Scientist: The target is a DUF4348 domain-containing protein from Flavobacterium: MKKYFLMFFVLIASLSSASYAQNTKTTVEDFNIFFDKFNSDSKFQVSRVIFPLKYQVNNEDFELTDYTMSKDKYKVLTLNRKSDEKYLKRTLSIKKHKATLQQRGLDNGIYVDYIFELKDNKWFLKTWIDQST

The starting nanobody, numbered sequentially along its chain, is: QVQLVESGGGLVQAGGSLRLSCAASGINLKKYIMAWYRQDPGKQRALVARIGRKGRTFYDDSVKGRFTISRDNAKNTVHLQMNSLKPEDTAVYYCNAIRKSSKERYWGQGTQVTVSS

The predicted pose of the binder on its target:
Amino acid sequence: MKKYFLMFFVLIASLSSASYAQNTKTTVEDFNIFFDKFNSDSKFQVSRVIFPLKYQVNNEDFELTDYTMSKDKYKVLTLNRKSDEKYLKRTLSIKKHKATLQQRGLDNGIYVDYIFELKDNKWFLKTWIDQST
Amino acid sequence: QVQLVESGGGLVQAGGSLRLSCAASGINLKKYIMAWYRQDPGKQRALVARIGRKGRTFYDDSVKGRFTISRDNAKNTVHLQMNSLKPEDTAVYYCNAIRKSSKERYWGQGTQVTVSS
């Protein structure tokens, strides 16, 4: 059992257990700070994708098909490019363990949900669902 | 040559219903994914609903459960049944035909929907 008040004082004075190092790691990564780095540093982005990456894309009959991508086939994304806002609106919804970035086309058929998951206090790209036309 | 013509817009009180129609000429709608878009003043058009060639439907969350898209390939038409209308549904509504394989996209001229409180 974690003793937050007691563990705080013991962290300064003791190397007696890994639990104190674990408590310094209980800080939840801020999504906006994560997202900025995710989009600017390709090596960081790859380290924060859940592989094998599962995603869905609709076909020409408007039916979703499941796909899987290995790390060696992964292509780097840029999900915050300001120049793209001429062609799409972004809506970000951040919840306790899940964040969703919605991209919705303006005068076009873009319709994509990128889903991020909080795992061990760090954010990861889990999947996306592409229903674009 | 290709023409999409919307009709059925107008003024309605909140809670009311409207049925939009889109008639196509110069193309065979059965080959196309069909959609309705809306345009607010000073903004670009945003998706409301889609219907695939096999009849699978898709709705923006803001209209789900209130709007129903349908197609009649024999009459070369698409419809949007708009129920439980709200003032925020006020917009110009556009019919859109998409064929992904040929990258064809066609737009209608739009029909005004106005929902008063």

The structures and outcomes here are all model predictions, untested by experiment.

The first mutant is p.Phe58Trp, in CDR2, where the binder's phenylalanine rests against target Phe62, Tyr111 and Gln131. Does it give better affinity than the starting design has?

Colleague: No, predicted affinity is about equal. Tryptophan touches and hydrogen-bonds to target Tyr111 but leaves Phe62 and Gln131, so gain and loss may cancel. The starting design remains the incumbent.

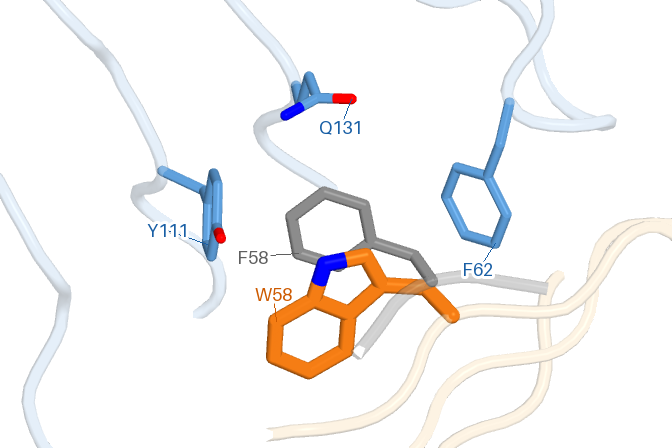
The p.Phe58Trp site, with the old side chain gray, the new one orange, and target Phe62, Tyr111 and Gln131 blue. These views use one predicted model apiece and draw its polar contacts as dashes; some don't hold up in repeat predictions, and the text doesn't count them.

Scientist: Binder Ile33 in CDR1 contacts target Thr133, and Gly52 in CDR2 grazes target Phe62. Does p.Ile33Val + p.Gly52His disrupt association?

Colleague: Yes, modelled association is disrupted, so the pair is dropped. Both new residues meet target Phe62, while binder Arg50 and Arg56 lose their packing there and Lys54 loses its packing against target Asp61. Histidine may crowd its neighbours, though the two effects cannot be separated.

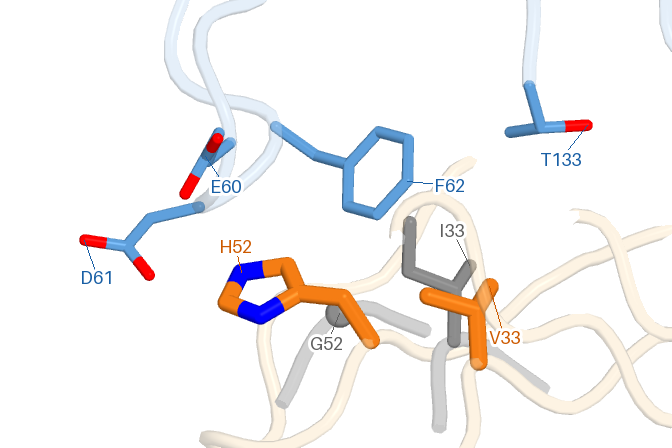
The p.Ile33Val + p.Gly52His sites with target Glu60, Asp61, Phe62 and Thr133.

Scientist: In CDR3, Ile98 lies against target Thr133. What happens to binding with p.Ile98Ala?

Colleague: Binding is predicted to improve, making this the incumbent. Alanine only brushes Thr133. Binder Arg50 shifts its packing from target Thr133 to Tyr111, and binder Ser101 gains a hydrogen bond to target Glu60. Less bulk beside the end of the target chain may let the surrounding residues settle better.

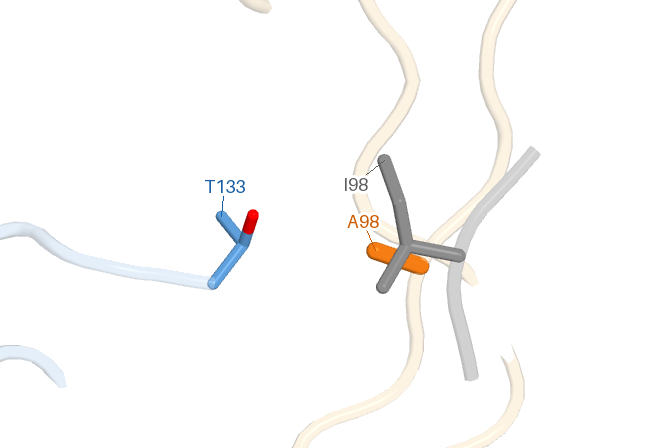
The p.Ile98Ala site with target Thr133.

Scientist: That CDR3 serine now hydrogen-bonds to target Glu60 through both backbone and side chain. Does p.Ser101Asn give better affinity than the incumbent has?

Colleague: No, computed affinity is about equal, so serine stays. Asparagine makes no lasting contact, and the salt bridges from binder Arg53 and Lys54 to target Asp61 and Glu63, respectively, disappear. New contacts, including a bridge from binder Arg99 to target Glu60, may compensate.

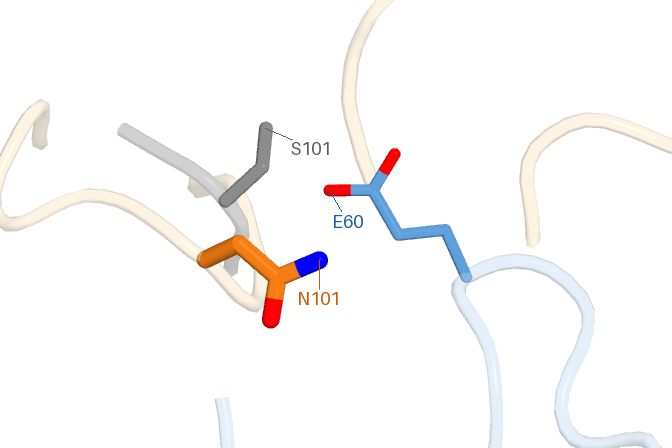
The p.Ser101Asn site with target Glu60.

Scientist: Arg53 in CDR2 lies along target Glu60 and Asp61, hydrogen-bonding to the former's backbone and forming a salt bridge with the latter. Does p.Arg53Tyr disrupt association?

Colleague: Yes, predicted association is severely disrupted, and arginine stays. Tyrosine still touches both residues and hydrogen-bonds to Asp61, but it has no positive charge to offer this acidic loop, which is the likely cost. Binder Lys54 also loses its bridge to target Glu63.

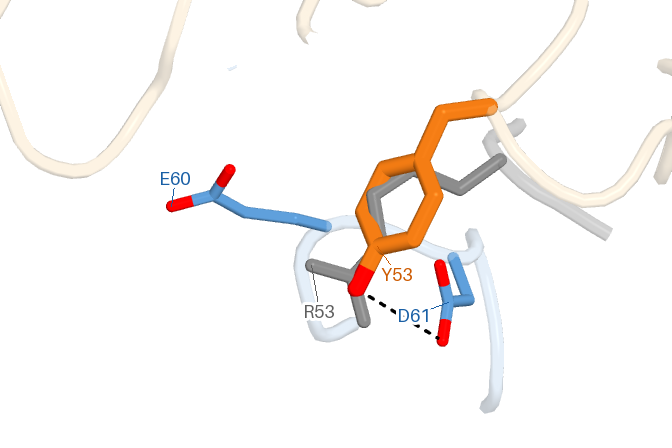
The p.Arg53Tyr site with target Glu60 and Asp61.

Scientist: Arg56, also in CDR2, leans on target Phe62. What happens when the binder carries p.Arg56Lys?

Colleague: Binding is expected to improve, so this mutation joins p.Ile98Ala in the incumbent. Lysine keeps the positive charge with a smaller end group and leans on Phe62 just as arginine does. The contacts do not explain the gain.

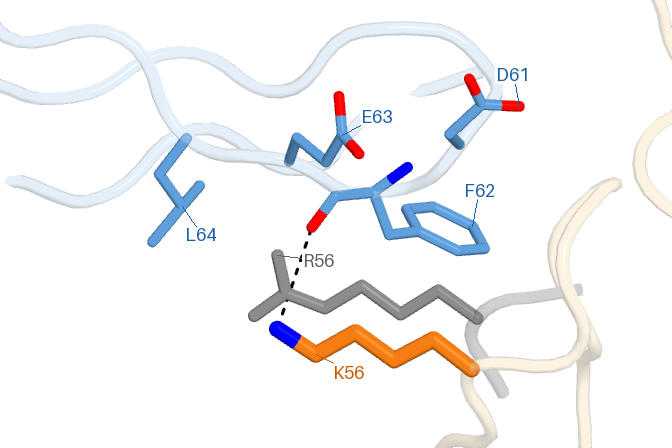
The p.Arg56Lys site with target Asp61, Phe62, Glu63 and Leu64.

Scientist: In CDR2, Arg50 contacts target Phe62, Tyr111 and Gln131 and hydrogen-bonds to the Gln131 backbone, while Gly52 skims target Glu60 and Phe62. Does p.Arg50Tyr + p.Gly52Leu give better affinity?

Colleague: No, predicted affinity is poorer, and neither is kept. Tyrosine retains the backbone bond and touches target Tyr111 and Thr133, leaving Phe62 to the leucine. Binder Arg53 loses its packing against target Asp61. Lost charge at 50 or added bulk at 52 could be responsible.

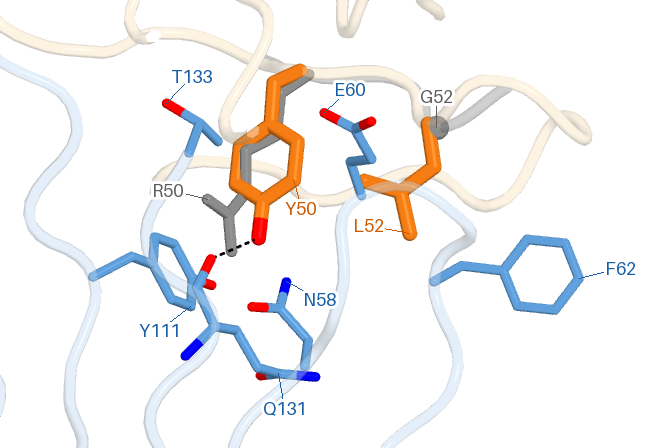
The p.Arg50Tyr + p.Gly52Leu sites with target Glu60, Phe62, Tyr111, Gln131 and Thr133.

Scientist: Binder Ile33 now sits against target Glu60, Phe62 and Thr133, while Arg99 in CDR3 hardly reaches Glu60. Does p.Ile33His + p.Arg99Lys disrupt association?

Colleague: No, modelled association is essentially unaffected, and the incumbent stands. Histidine keeps those neighbours and adds a hydrogen bond to the Glu60 backbone, while lysine remains peripheral. Binder Lys100 loses its bond to the backbone of target Ser132, perhaps offsetting the addition.

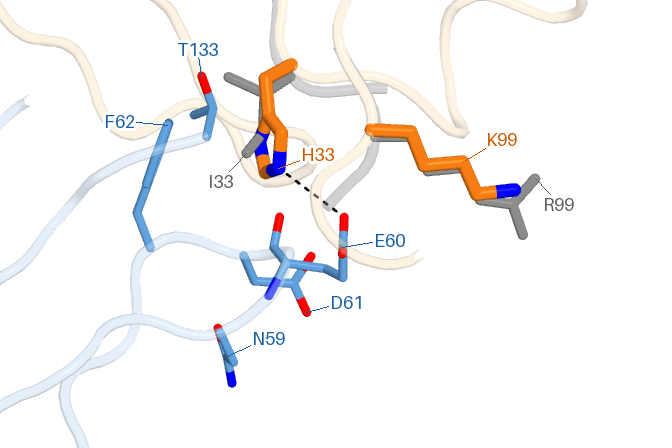
The p.Ile33His + p.Arg99Lys sites with target Glu60, Phe62 and Thr133.

Scientist: Binder Arg53 pairs backbone to backbone with target Glu60 and bridges to Asp61, and binder Ser101 also hydrogen-bonds to Glu60. What happens with p.Arg53Asn + p.Ser101Gly?

Colleague: Binding is predicted to deteriorate, so both are discarded. Asparagine scarcely meets either acidic residue, and glycine has no stable contact. The result fits a need for positive charge at 53, as the tyrosine mutant suggests, though losing serine may contribute.

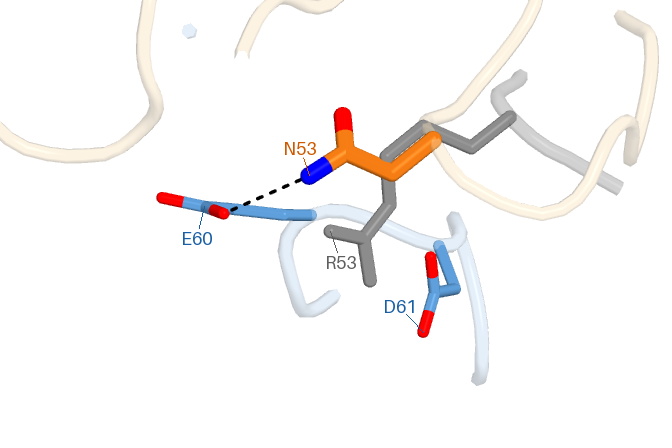
The p.Arg53Asn site with target Glu60 and Asp61.

Scientist: Lys30 in CDR1 has no persistent target contact, and binder Phe58 now touches target Phe62 and Gln131. Does p.Lys30Ser + p.Phe58Met give better affinity?

Colleague: No, expected affinity is about equal, leaving the incumbent in place. Serine likewise stays out of the interface. Methionine reaches target Phe62, Tyr111 and Gln131, so a flexible hydrophobic chain seems able to stand in for the ring.

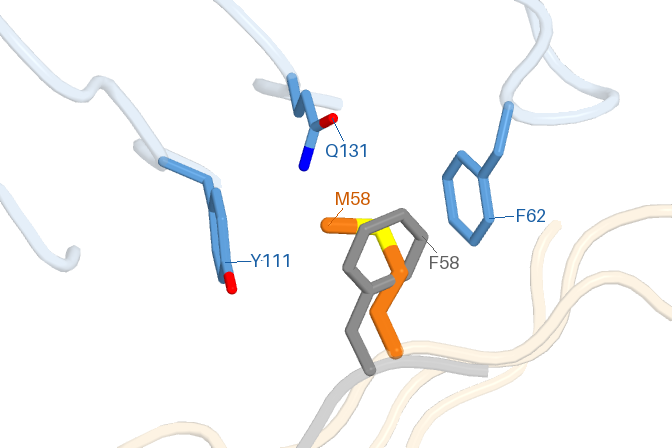
The p.Phe58Met site with target Phe62, Tyr111 and Gln131.

Scientist: Binder Arg50 spans target Phe62, Tyr111 and Gln131, while binder Arg53 holds target Glu60 and Asp61. Does p.Arg50Glu + p.Arg53Lys disrupt association?

Colleague: Yes, computed association is disrupted, so both arginines stay. Glutamate keeps only Phe62 and loses the bond to the Gln131 backbone. Lysine preserves the backbone pairing but bridges to Glu60 instead of Asp61. A shorter, negative residue at 50 plausibly suits this acidic neighbourhood poorly, although neither mutation is isolated.

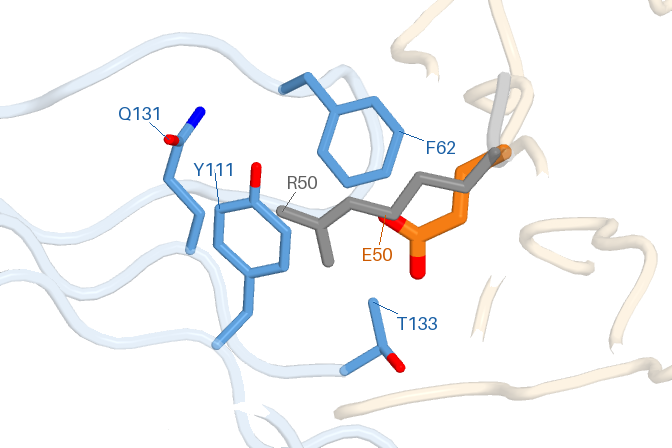
The p.Arg50Glu site with target Phe62, Tyr111, Gln131 and Thr133.

Scientist: What happens with p.Phe58Met alone, replacing the ring that meets target Phe62 and Gln131?

Colleague: Predicted binding stays level, and the incumbent is unchanged. Methionine again adds target Tyr111 to those contacts without evident benefit. The matching outcome also suggests that p.Lys30Ser matters little in the earlier pair.

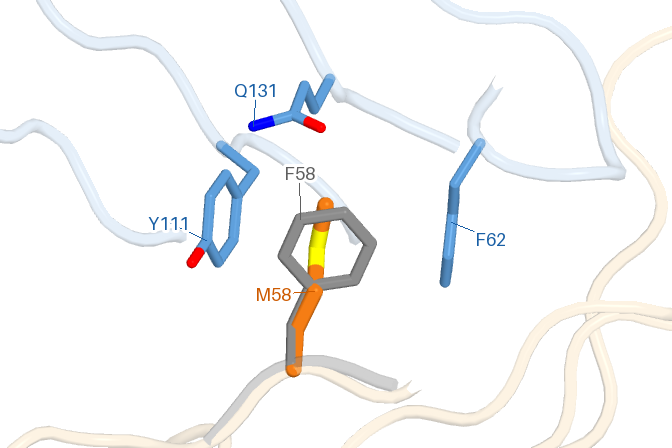
The p.Phe58Met site with target Phe62, Tyr111 and Gln131.

Scientist: Does p.Ile33His alone disrupt association, given that the isoleucine adjoins target Glu60, Phe62 and Thr133?

Colleague: No, association is predicted to be about the same, so isoleucine stays. Histidine keeps those contacts and hydrogen-bonds to Glu60, while binder Arg53 loses its packing against target Asp61. The new bond may only repay that loss and the cost of shedding water.

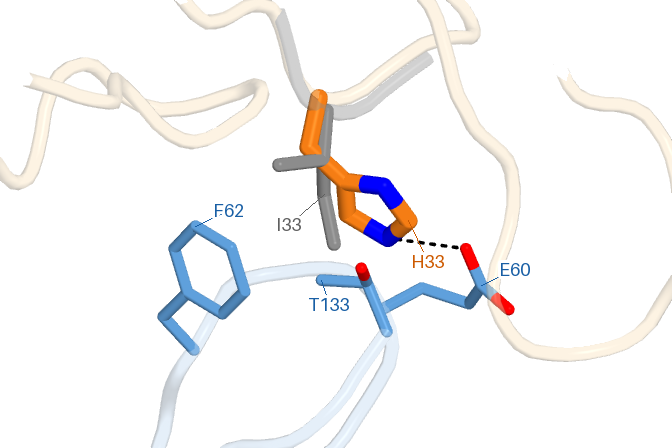
The p.Ile33His site with target Glu60, Phe62 and Thr133.

Scientist: Binder Arg99 makes only glancing contact with target Glu60. Does p.Arg99His disrupt association?

Colleague: No, modelled association hardly changes, and the incumbent holds. Histidine sits more closely against Glu60, while binder Arg53 again loses packing against target Asp61. Together with the lysine variant, this suggests that position 99 contributes little.

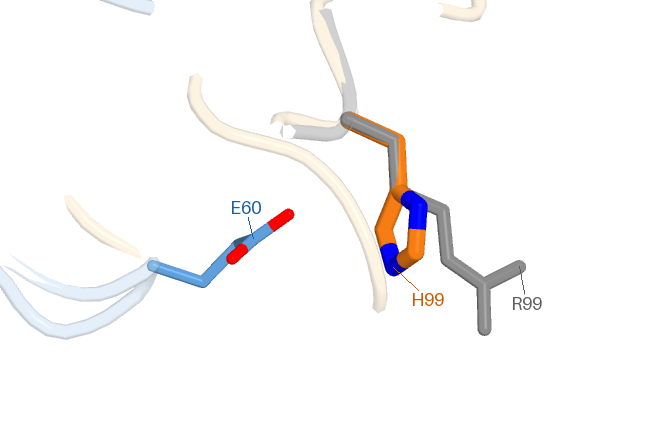
The p.Arg99His site with target Glu60.

Scientist: Binder Lys56 rests on target Phe62, and binder Ala98 just brushes target Thr133. What happens with p.Lys56Tyr + p.Ala98Gln?

Colleague: Binding is predicted to deteriorate sharply, and the pair is rejected. Tyrosine still meets Phe62, and glutamine hydrogen-bonds to the backbone and side chain of Thr133. However, binder Lys54 loses its bridge to target Glu63, and binder Lys100 its bond to the backbone of target Asn58. Renewed bulk at 98, lost charge at 56, or both may outweigh the new bonds.

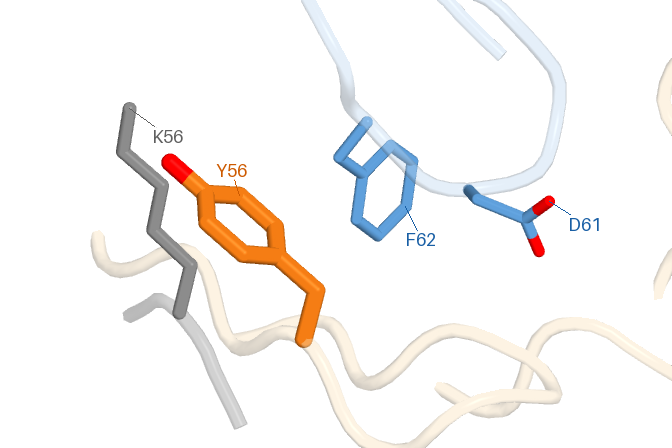
The p.Lys56Tyr site with target Asp61 and Phe62.

Scientist: Binder Gly52 lightly touches target Glu60 and Phe62, and binder Phe58 lies against target Phe62 and Gln131. Does p.Gly52Ala + p.Phe58Gln give better affinity?

Colleague: Yes, predicted affinity is better, and both are kept. Alanine nestles against target Asp61 and Phe62, while glutamine contacts Phe62 and Tyr111 and hydrogen-bonds to Gln131. The backbone of binder Lys54 gains a bond to target Asp61, though its bridge to Glu63 goes. A methyl group may fill a gap too tight for histidine or leucine, and the amide may suit a partly polar surface, but neither mutation can take sole credit.

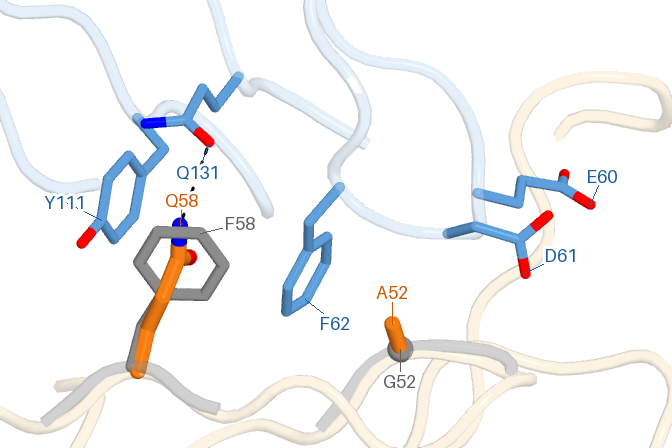
The p.Gly52Ala + p.Phe58Gln sites with target Glu60, Asp61, Phe62, Tyr111 and Gln131.

Scientist: Which design is best overall?

Colleague: The one carrying p.Gly52Ala + p.Arg56Lys + p.Phe58Gln + p.Ile98Ala, which is predicted to bind far better than the start and has a confidently modelled interface: QVQLVESGGGLVQAGGSLRLSCAASGINLKKYIMAWYRQDPGKQRALVARIARKGKTQYDDSVKGRFTISRDNAKNTVHLQMNSLKPEDTAVYYCNAARKSSKERYWGQGTQVTVSS

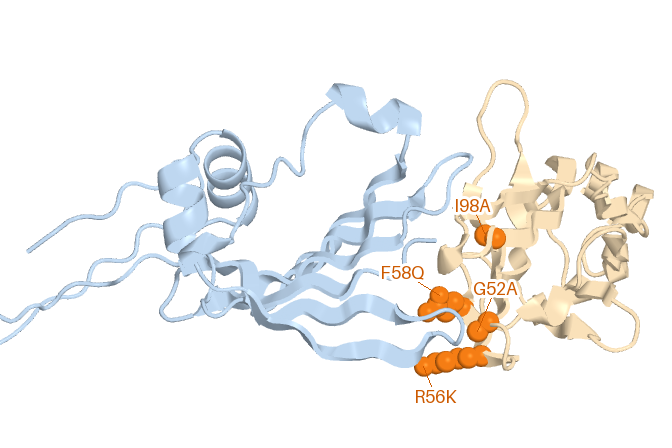
The final complex, with the target pale blue, the binder pale orange, and side chains that differ from the start as orange spheres.

Scientist: What does this target want from a binder?

Colleague: The predictions favor a positively charged CDR2 facing target Glu60 and Asp61. Binder Arg53 and Lys54 supply the salt bridges, with the clearest evidence for Arg53. Around target Phe62, Tyr111 and Gln131, they favor arginine at binder position 50, lysine at 56, and a small alanine at 52 together with glutamine at 58. In CDR3, alanine is favored at 98, beside target Thr133, while binder Lys100, Ser101 and Arg105 hydrogen-bond to the acidic loop and the end of the target chain.

The framework contributes too, with binder Tyr37, Gln44, Arg45 and Trp107 engaging the target loop around Asp107 and Asn108, and binder Leu47 meeting target Tyr111, though no mutant probes these. Binder positions 30, 33 and 99 appear tolerant. The predictions argue against removing the positive charge at 53 and, less certainly because those mutations come in pairs, against tyrosine or glutamate at 50, tyrosine at 56 and large side chains at 52. They also disfavor bulk at 98, even when it offers extra hydrogen bonds.